Side-chain substitutions in a minibinder against a bacterial UspA family protein

An exposed β-strand edge beside a helix poses a mixed chemical problem. A partner must satisfy the strand's backbone hydrogen-bonding groups while fitting its side chains to a surface where charged, polar and nonpolar residues lie close together. The target presenting this site is a bacterial nucleotide-binding protein of the universal stress protein A (UspA) family, and the binder is a 65-residue miniprotein.

Target sequence: MRILVGVDESKVAGDILRAIVAQFRTENTEILVLHVLEPVGPTPLQMDPGYAPELEGQRKPAHALVERIAKGLQSAGFKADTAVELGDIREGIINYAERWRADLIVIGSHGQRGVLRFLLGSVAESVARHAKCSVEIVRTLQTRLT

Starting binder sequence: MKETTEYEIILFDPDGKPVFTYRLFIESSEGKEKVRAEILKPNDPEAEKFFKKFAKDFNFVNWKK

Backbone model:
Amino acid sequence: MRILVGVDESKVAGDILRAIVAQFRTENTEILVLHVLEPVGPTPLQMDPGYAPELEGQRKPAHALVERIAKGLQSAGFKADTAVELGDIREGIINYAERWRADLIVIGSHGQRGVLRFLLGSVAESVARHAKCSVEIVRTLQTRLT
Amino acid sequence: MKETTEYEIILFDPDGKPVFTYRLFIESSEGKEKVRAEILKPNDPEAEKFFKKFAKDFNFVNWKK
Repeated sequence: MRILVGVDESKVAGDILRAIVAQFRTENTEILVLHVLEPVGPTPLQMDPGYAPELEGQRKPAHALVERIAKGLQSAGFKADTAVELGDIREGIINYAERWRADLIVIGSHGQRGVLRFLLGSVAESVARHAKCSVEIVRTLQTRLT
Repeated sequence: MKETTEYEIILFDPDGKPVFTYRLFIESSEGKEKVRAEILKPNDPEAEKFFKKFAKDFNFVNWKK
């Protein structure tokens, strides 16, 4: 089974990792950890010279994020790879899943742009509606210490 | 110390239809994890057939309906 995992820079990325490890067998499972960066501001002309440091500053943390999650999955015994894409988050997830021939997309219910706590985020809803494969939405309800 | 995390998991088919909802409980204690799942909405025969295609790739087998 081929699983595409869409992650963002939220603190819940680790919870998504734990949920995957708990749910799926490692045998015959291949995972791609994807993060999609939305471009901000000026066109590529302003990138050379006068390059916008915000875009470059986002690429390194994005790579570190997907690598950290993939290492966690590899430590659990999964075959895991990473990707960072530039573009619209919804289309990036859906299109990458199709190109990569994912059987399942796994994403959180809220992304870094979601603000409503009790509703599906717009990314999650759009992906679930428009993906050409199965979609799993993971929502963290509660963490307790006893 | 025990840490228990509860997830709600919603599975959608390729047509965008929600076919399963379940609760996943992960209890972490002293470097060990225990996993339990409770199925919330398993009342559609088509959804059950769809879920069985995934079940062989799932790590847990004690799903109660």

All structures and binding changes described here are a computational model's predictions, not experimental observations.

In the starting complex, the binder's first strand runs antiparallel to the target segment from Val135 to Thr146. Its second and third strands meet the target helix bearing Arg18, Ala19, Ala22 and Gln23, and a loop following the binder's helix lies against target Gln23 and Phe24. Each variant is made from, and compared with, the best binder so far, called the incumbent.

Tyr7→Lys, in the first strand, is predicted to diminish binding sharply. The tyrosine rests against target Asp15, Val138 and Thr140, bridging helix and strand, whereas the variant cannot be placed reliably on the target. Lysine could in principle pair with the aspartate, but a flexible, charged chain probably cannot replace the ring's broad packing surface. The starting design remains the incumbent.

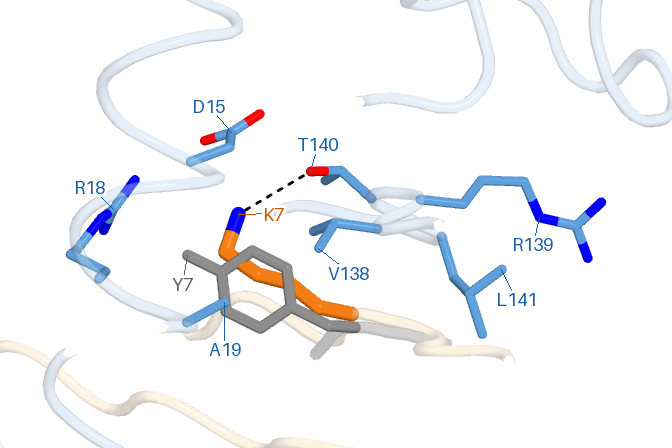
Tyr7→Lys near target Asp15, Val138 and Thr140, with the old side chain in gray, the new one in orange and target residues in blue. These views use one predicted model apiece and draw its polar contacts as dashes; the text follows the consensus of the predictions, so the two can differ.

Ile10→Met/Arg23→Leu leaves predicted binding about the same. In the first strand, methionine keeps the backbone hydrogen bonding to target Ile137 and adds packing against that residue and target Leu120. In the second, leucine gives up most of the arginine's contact with target Leu141. The effects may cancel, or both may be small, and neither substitution is kept.

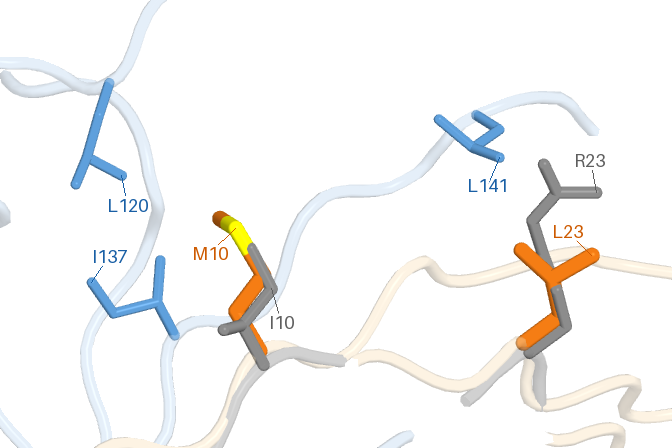
Ile10→Met/Arg23→Leu with target Leu120, Ile137 and Leu141.

Leu11→Ile is predicted to boost binding. The first-strand leucine only grazes target Leu104 and Ser134 through Glu136, while isoleucine settles against Glu136. Elsewhere, binder Phe54 gains contact with target Asp103, and target Gln23 exchanges contact with binder Ile9 for binder Phe58. Side chains branched at the β-carbon favor extended backbones, so isoleucine may steady the strand as well as fit better. This variant becomes the incumbent.

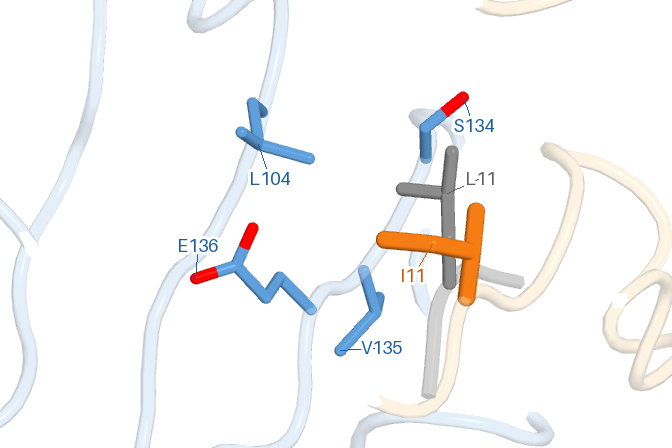
Leu11→Ile with target Leu104, Ser134, Val135 and Glu136.

Lys2→Ala makes no appreciable difference to predicted binding and is not adopted. This position, at the start of the first strand, bonds to target Thr146 through its backbone, which alanine does equally well. A hydrogen bond from the backbone of binder Phe58 to target Arg25 disappears without evident cost.

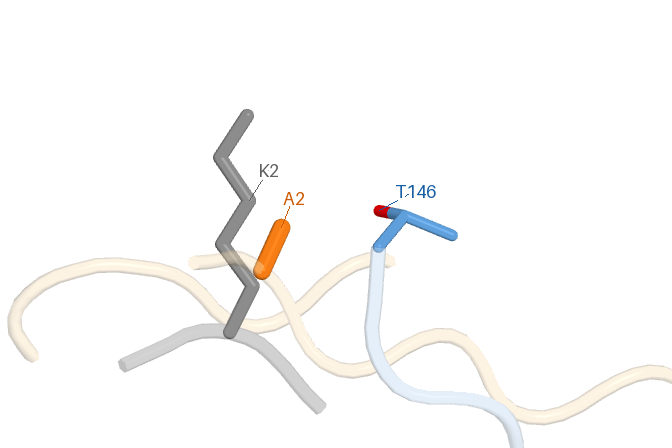
Lys2→Ala beside target Thr146.

With Ile11→Asn, binding is predicted to diminish. Asparagine still lies against target Glu136, but binder Phe54 loses its contact with target Asp103. Reaching the glutamate is apparently not enough. Neither asparagine nor leucine is β-branched, which supports the inference that isoleucine's shape and strand preference matter here. Ile11 stays.

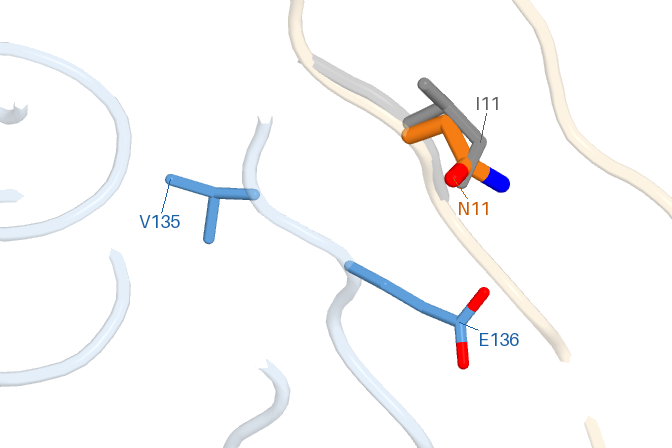
Ile11→Asn beside target Val135 and Glu136.

Tyr22→Glu/Leu24→Phe, both in the second strand, is predicted to diminish binding greatly. The tyrosine's hydrogen bond to target Gln23 is lost, and glutamate finds no lasting partner. Phenylalanine keeps the leucine's contact with target Ala19 but not with Gln23, and binder Thr5, Tyr7 and Ile26 each lose an interaction. A negative charge near target Glu136 or a bulky ring against the helix could be responsible, but the pair does not separate them. The incumbent stands.

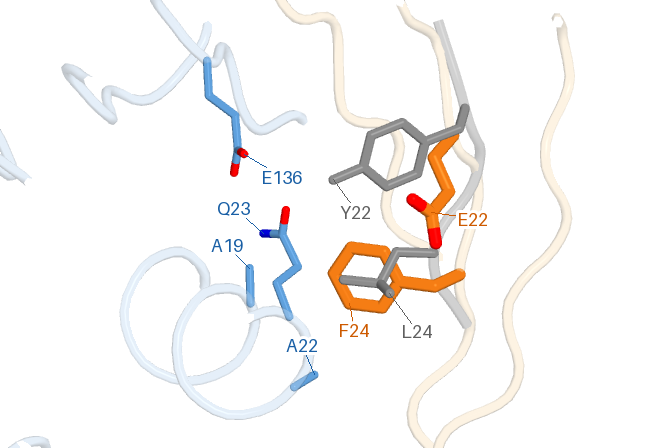
Tyr22→Glu/Leu24→Phe with target Ala19, Ala22, Gln23 and Glu136.

For Lys2→Tyr/Lys56→Trp, predicted binding is essentially unchanged. Tyrosine preserves the backbone pairing with target Thr146. In the binder's helix, Lys56 only brushes target Arg25, whereas tryptophan lies against target Gln23 and Phe24 and hydrogen-bonds to the Gln23 backbone. However, binder Asp57 and Phe58 lose their bonds to target Arg25, and Asp57 leaves target Met1. The new contacts seem to replace old ones without net gain, and the variant is set aside.

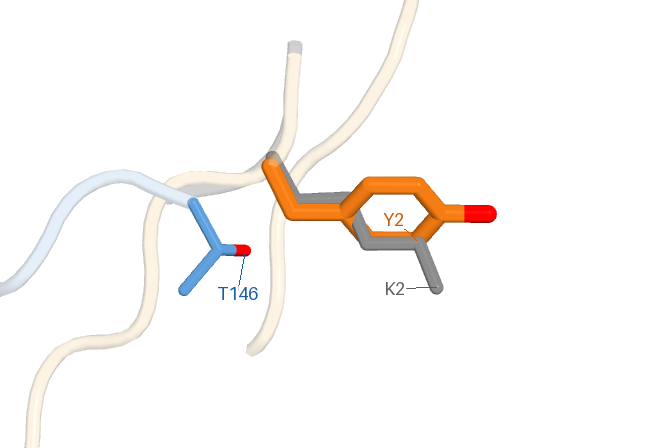
Lys2→Tyr beside target Thr146.

Phe12→Trp/Phe58→Tyr is predicted to boost binding. At the end of the first strand, Phe12 contacts target Leu120, Ala128 and Ile137. Tryptophan instead lies against Ala128 and Arg129, keeping the backbone pairing with target Val135. In the loop, Tyr58 reproduces the phenylalanine's contacts with target Gln23, Phe24 and Arg25. New hydrogen bonds join binder Tyr7 to the backbone of target Asp15, and binder Tyr22 to target Glu136. An indole suits an arginine neighbor, making tryptophan a plausible contributor, although its effect is not isolated. Both substitutions enter the new incumbent.

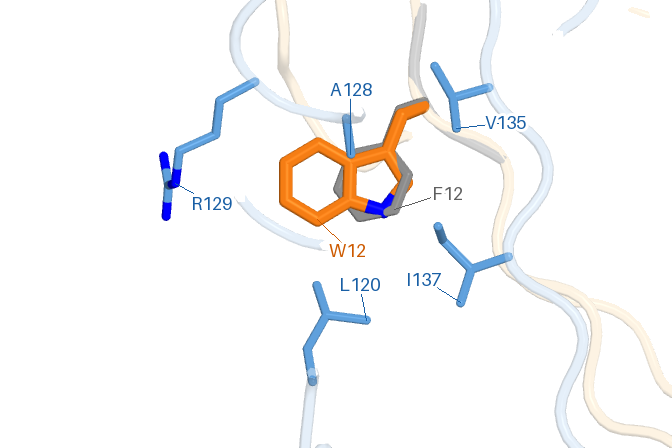
Phe12→Trp among target Leu120, Ala128, Arg129, Val135 and Ile137.

Lys2→Ala, now made on this incumbent, again leaves predicted binding level. The backbone pairing with target Thr146 persists and no other contact shifts. With lysine, alanine and tyrosine all tolerated, this side chain appears to matter little. The substitution is not carried forward.

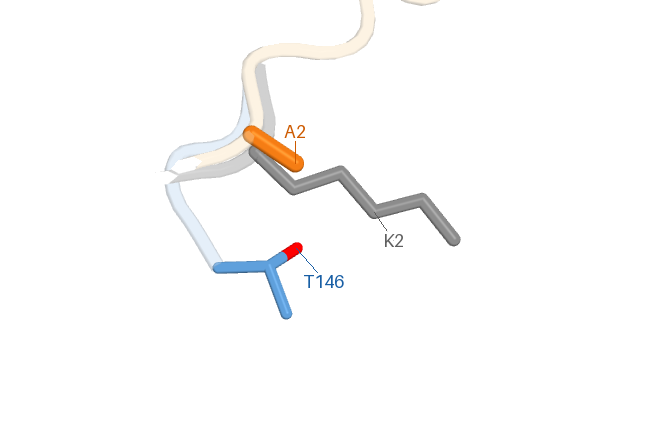
Lys2→Ala with target Thr146.

Arg23→Asn is also predicted to have little effect on binding. The second-strand arginine leans on target Leu141, while the shorter asparagine makes no persistent contact with the target. As the earlier leucine at this position suggests, the interaction seems dispensable. The incumbent is unchanged.

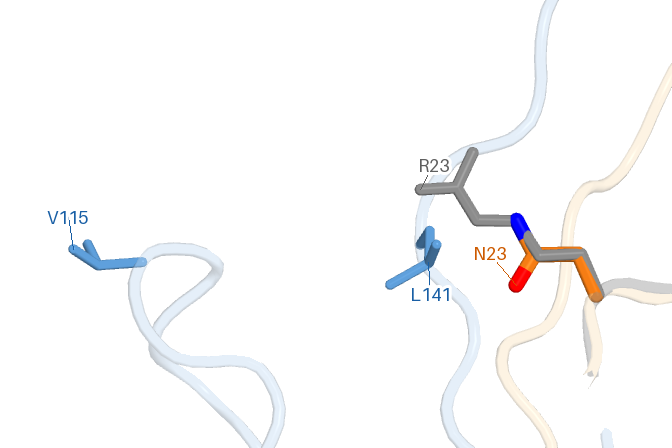
Arg23→Asn with target Val115 and Leu141.

Gly16→Tyr, in the loop after the first strand, is predicted to diminish binding. Glycine sits at the fringe of target Ala128 and Arg129, and tyrosine forms no stable contact, although binder Pro14 gains one with target Lys132. These contacts do not explain the loss. The loop may need a backbone conformation that glycine adopts more easily, and glycine is retained.

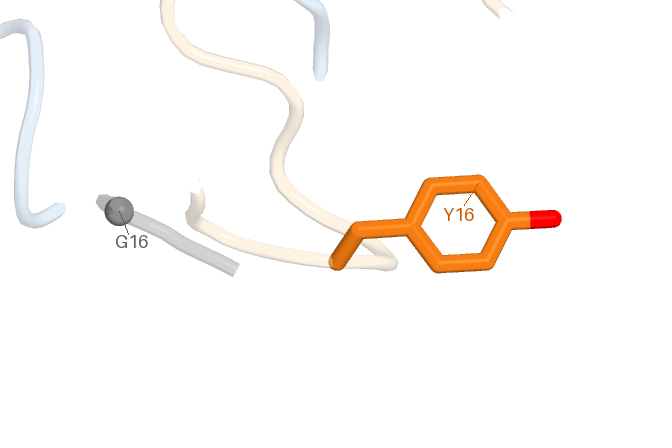
Gly16→Tyr, with the old binder overlaid on the new pose and no target residue near enough to be drawn.

Glu6→Leu/Glu8→Ala is predicted to diminish binding severely. In the incumbent, these first-strand glutamates pair through their backbones with target Arg139, Leu141 and Gln142. Glu6 also hydrogen-bonds to Gln142, Glu8 forms a salt bridge with Arg139, and both rest against Leu141. The variant yields no dependable bound arrangement and is discarded. Losing polar partners in the middle of the paired strand is a likely cause, though the share of each substitution is unknown.

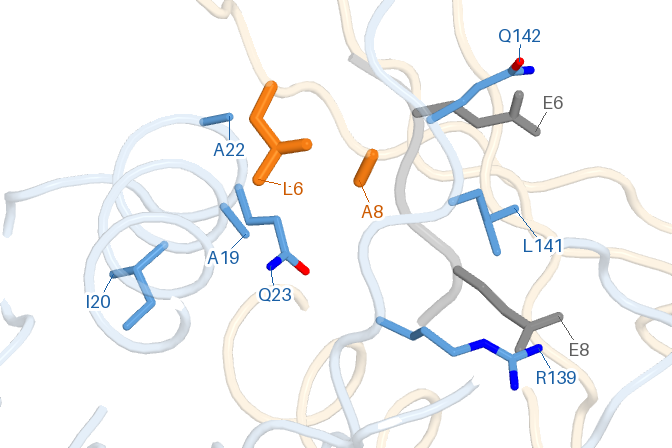
Glu6→Leu/Glu8→Ala overlaid on the earlier design's pose, with target residues including Arg139, Leu141 and Gln142.

Ser28→Pro is predicted to diminish binding. The second-strand serine hydrogen-bonds to target Arg18, whereas proline has no steady partner. Binder Thr5 also loses its bond to target Thr143, and binder Ile9 its contact with target Val138. Proline removes both a hydroxyl and a backbone NH, so the cost may combine a missing bond with a distorted strand. Serine stays.

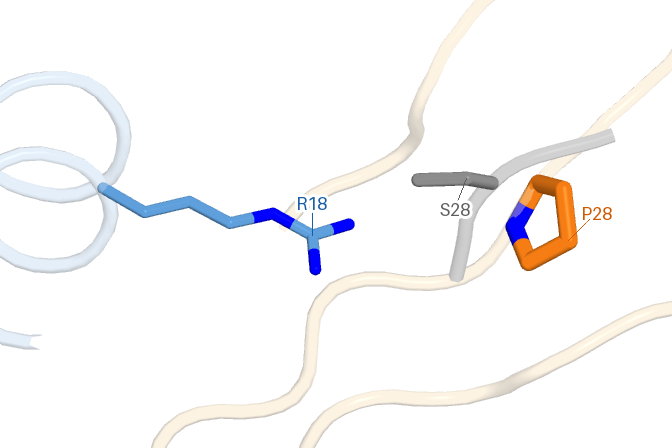
Ser28→Pro beside target Arg18.

With Thr4→Ile/Trp12→Phe, binding is again predicted to diminish. Isoleucine maintains the backbone pairing with target Arg144, while phenylalanine trades target Arg129 for Ile137. Also lost are the packing of binder Glu8 against target Arg139, the bond from binder Tyr22 to target Glu136, and the contact of binder Phe54 with target Asp103. The result fits a useful role for tryptophan, but a cost at position 4 cannot be excluded. Neither change is kept.

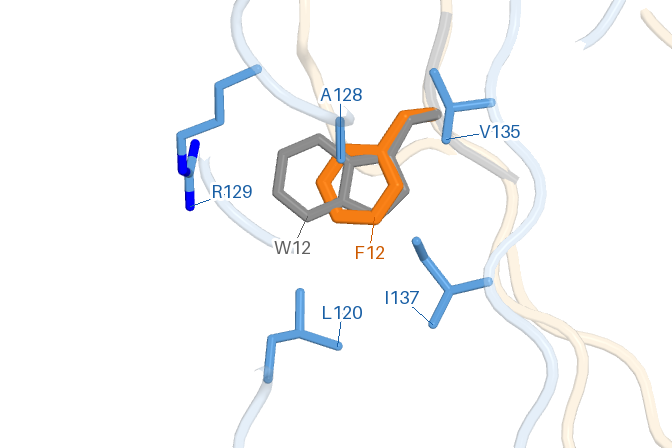
Trp12→Phe among target Leu120, Ala128, Arg129, Val135 and Ile137.

Ile9→Ser, in the first strand, is predicted to diminish binding. Isoleucine covers target Glu136 and Val138. Serine gains a hydrogen bond to the glutamate but no longer reaches the valine. Binder Leu24 and Phe54 lose packing, while Trp12 and Tyr58 gain some. The new polar bond apparently does not repay the loss of a nonpolar, strand-favoring side chain, and the incumbent holds.

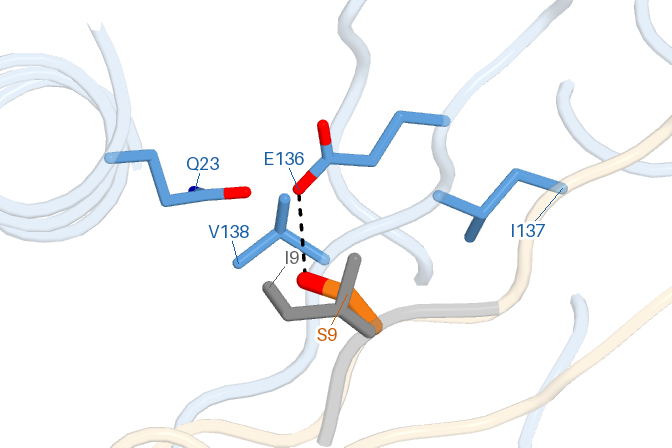
Ile9→Ser with target Gln23, Glu136, Ile137 and Val138.

Ile10→Leu/Trp12→Phe is likewise predicted to diminish binding and is not adopted. Leucine preserves the backbone pairing with target Ile137. Phenylalanine returns to target Leu120 and Ile137 at the expense of Arg129, and binder Tyr22 and Phe54 again lose their links to target Glu136 and Asp103. Two weaker predictions now share the removal of Trp12, which strengthens the case for tryptophan, although each includes a second substitution.

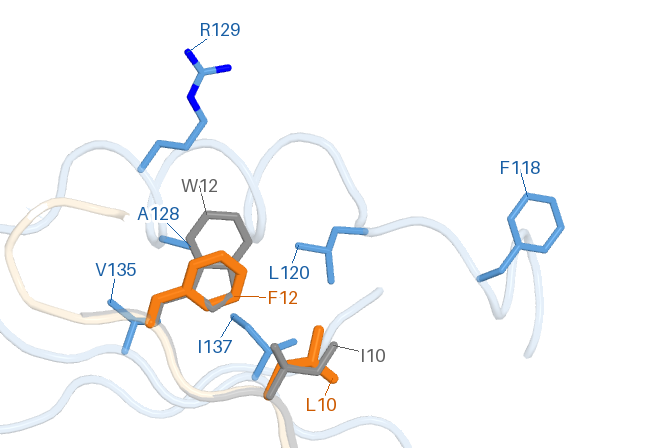
Ile10→Leu/Trp12→Phe with target Phe118, Leu120, Ala128, Arg129, Val135 and Ile137.

Ile9→Phe/Asp57→Glu is predicted to diminish binding by a wide margin. Phenylalanine keeps the isoleucine's contacts and extends to target Ala19 and Gln23, but binder Leu24 loses Ala19, and binder Tyr7 loses its bond to target Asp15 and its packing against Val138. In the binder's helix, glutamate gives up the aspartate's backbone pairing with target Arg25 and most of its contact with target Met1. The ring may crowd its neighbors out of place, though either substitution could contribute. The incumbent is retained.

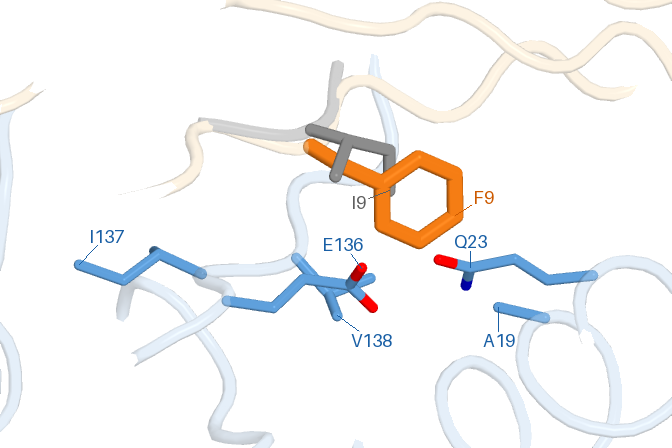
Ile9→Phe among target Ala19, Gln23, Glu136, Ile137 and Val138.

For Thr4→Asp/Ile26→Tyr, binding is predicted to diminish steeply. Aspartate loses the threonine's backbone pairing with target Arg144 and only skims target Gln142. Binder Lys2, Thr5 and Glu6 also lose hydrogen bonds along that target segment. In the second strand, tyrosine keeps the isoleucine's contacts with target Arg18 and Ala22 and adds a bond to the Arg18 backbone, while binder Tyr7 and Tyr58 gain contacts. The end of the strand pair appears to fray, perhaps because aspartate suits strands poorly or because the larger ring shifts the binder. The variant is dropped.

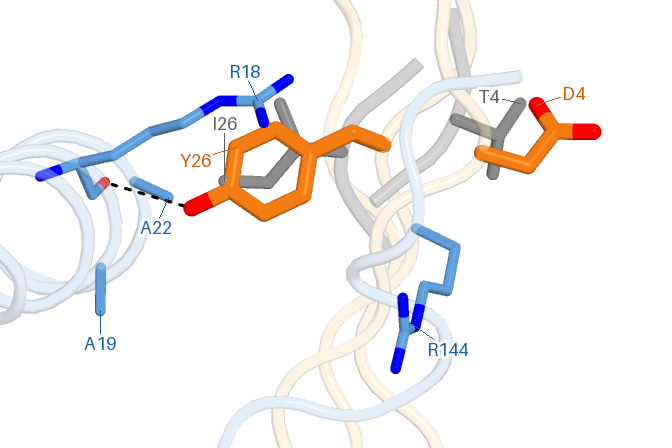
Thr4→Asp/Ile26→Tyr with target Arg18, Ala19, Ala22 and Arg144.

Asp57→Asn/Asn59→Gly leaves predicted binding about where it was. Asn57 retains the aspartate's contacts with target Met1 and Arg25. In the adjoining loop, glycine keeps the backbone pairing with target Gln23 but sheds Asn59's other interactions along target Ala22 to Arg25. Binder Tyr22 also loses its bond to target Glu136, so neither that bond nor the shed loop contacts appear essential. The substitutions are not kept.

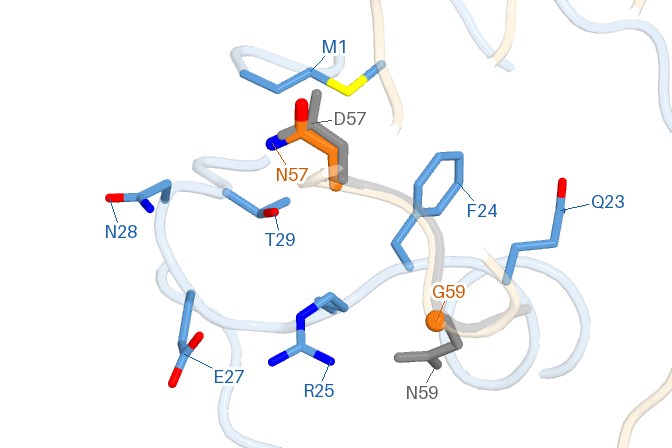
Asp57→Asn/Asn59→Gly near target Met1, Gln23, Phe24 and Arg25.

The best design overall carries Leu11→Ile/Phe12→Trp/Phe58→Tyr. Together these substitutions are predicted to boost binding greatly over the starting design, and the interface is modelled with confidence.

Final binder sequence: MKETTEYEIIIWDPDGKPVFTYRLFIESSEGKEKVRAEILKPNDPEAEKFFKKFAKDYNFVNWKK

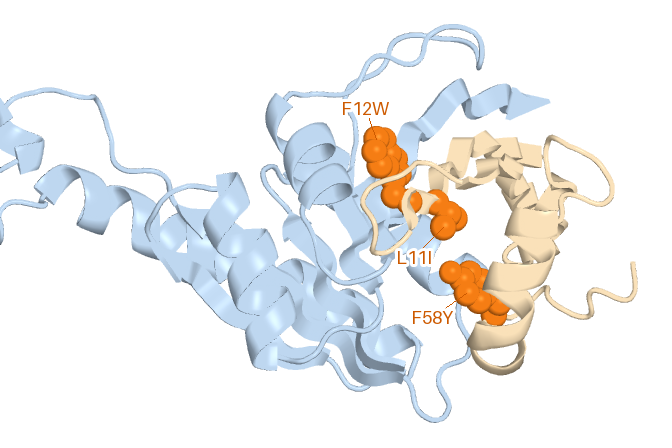
The final complex, with the target in pale blue, the binder in pale orange and the side chains that differ from the start as orange spheres.

The predictions favor a binder that pairs an unbroken strand with target Val135 to Thr146 and supports it with well-fitted side chains. On that binder strand, they favor tyrosine at position 7 between the target's helix and strand, and nonpolar, β-branched isoleucines at 9 and 11. Evidence from paired substitutions also supports glutamates at 6 and 8 facing target Gln142 and Arg139, and tryptophan at 12 against target Ala128 and Arg129. Over the target helix, the favored binder offers hydrogen bonds from Tyr22 and Ser28 and moderately sized aliphatic side chains at 24 and 26. Binder positions 2 and 23 tolerate change, 10, 56 and 59 may do so, and the separate value of Tyr58 is unresolved.

The predictions disfavor lysine at binder position 7, small polar residues at 9 and 11, tyrosine in place of the loop glycine at 16, and proline at 28. Less certainly, because the changes come in pairs, they disfavor removing the glutamates at 6 and 8, placing acidic residues at 4 or 22, lengthening Asp57 to glutamate, and introducing aromatic rings at 9, 24 or 26. Added contacts bring no predicted benefit here when they come at the expense of the strand pairing or the packing around it.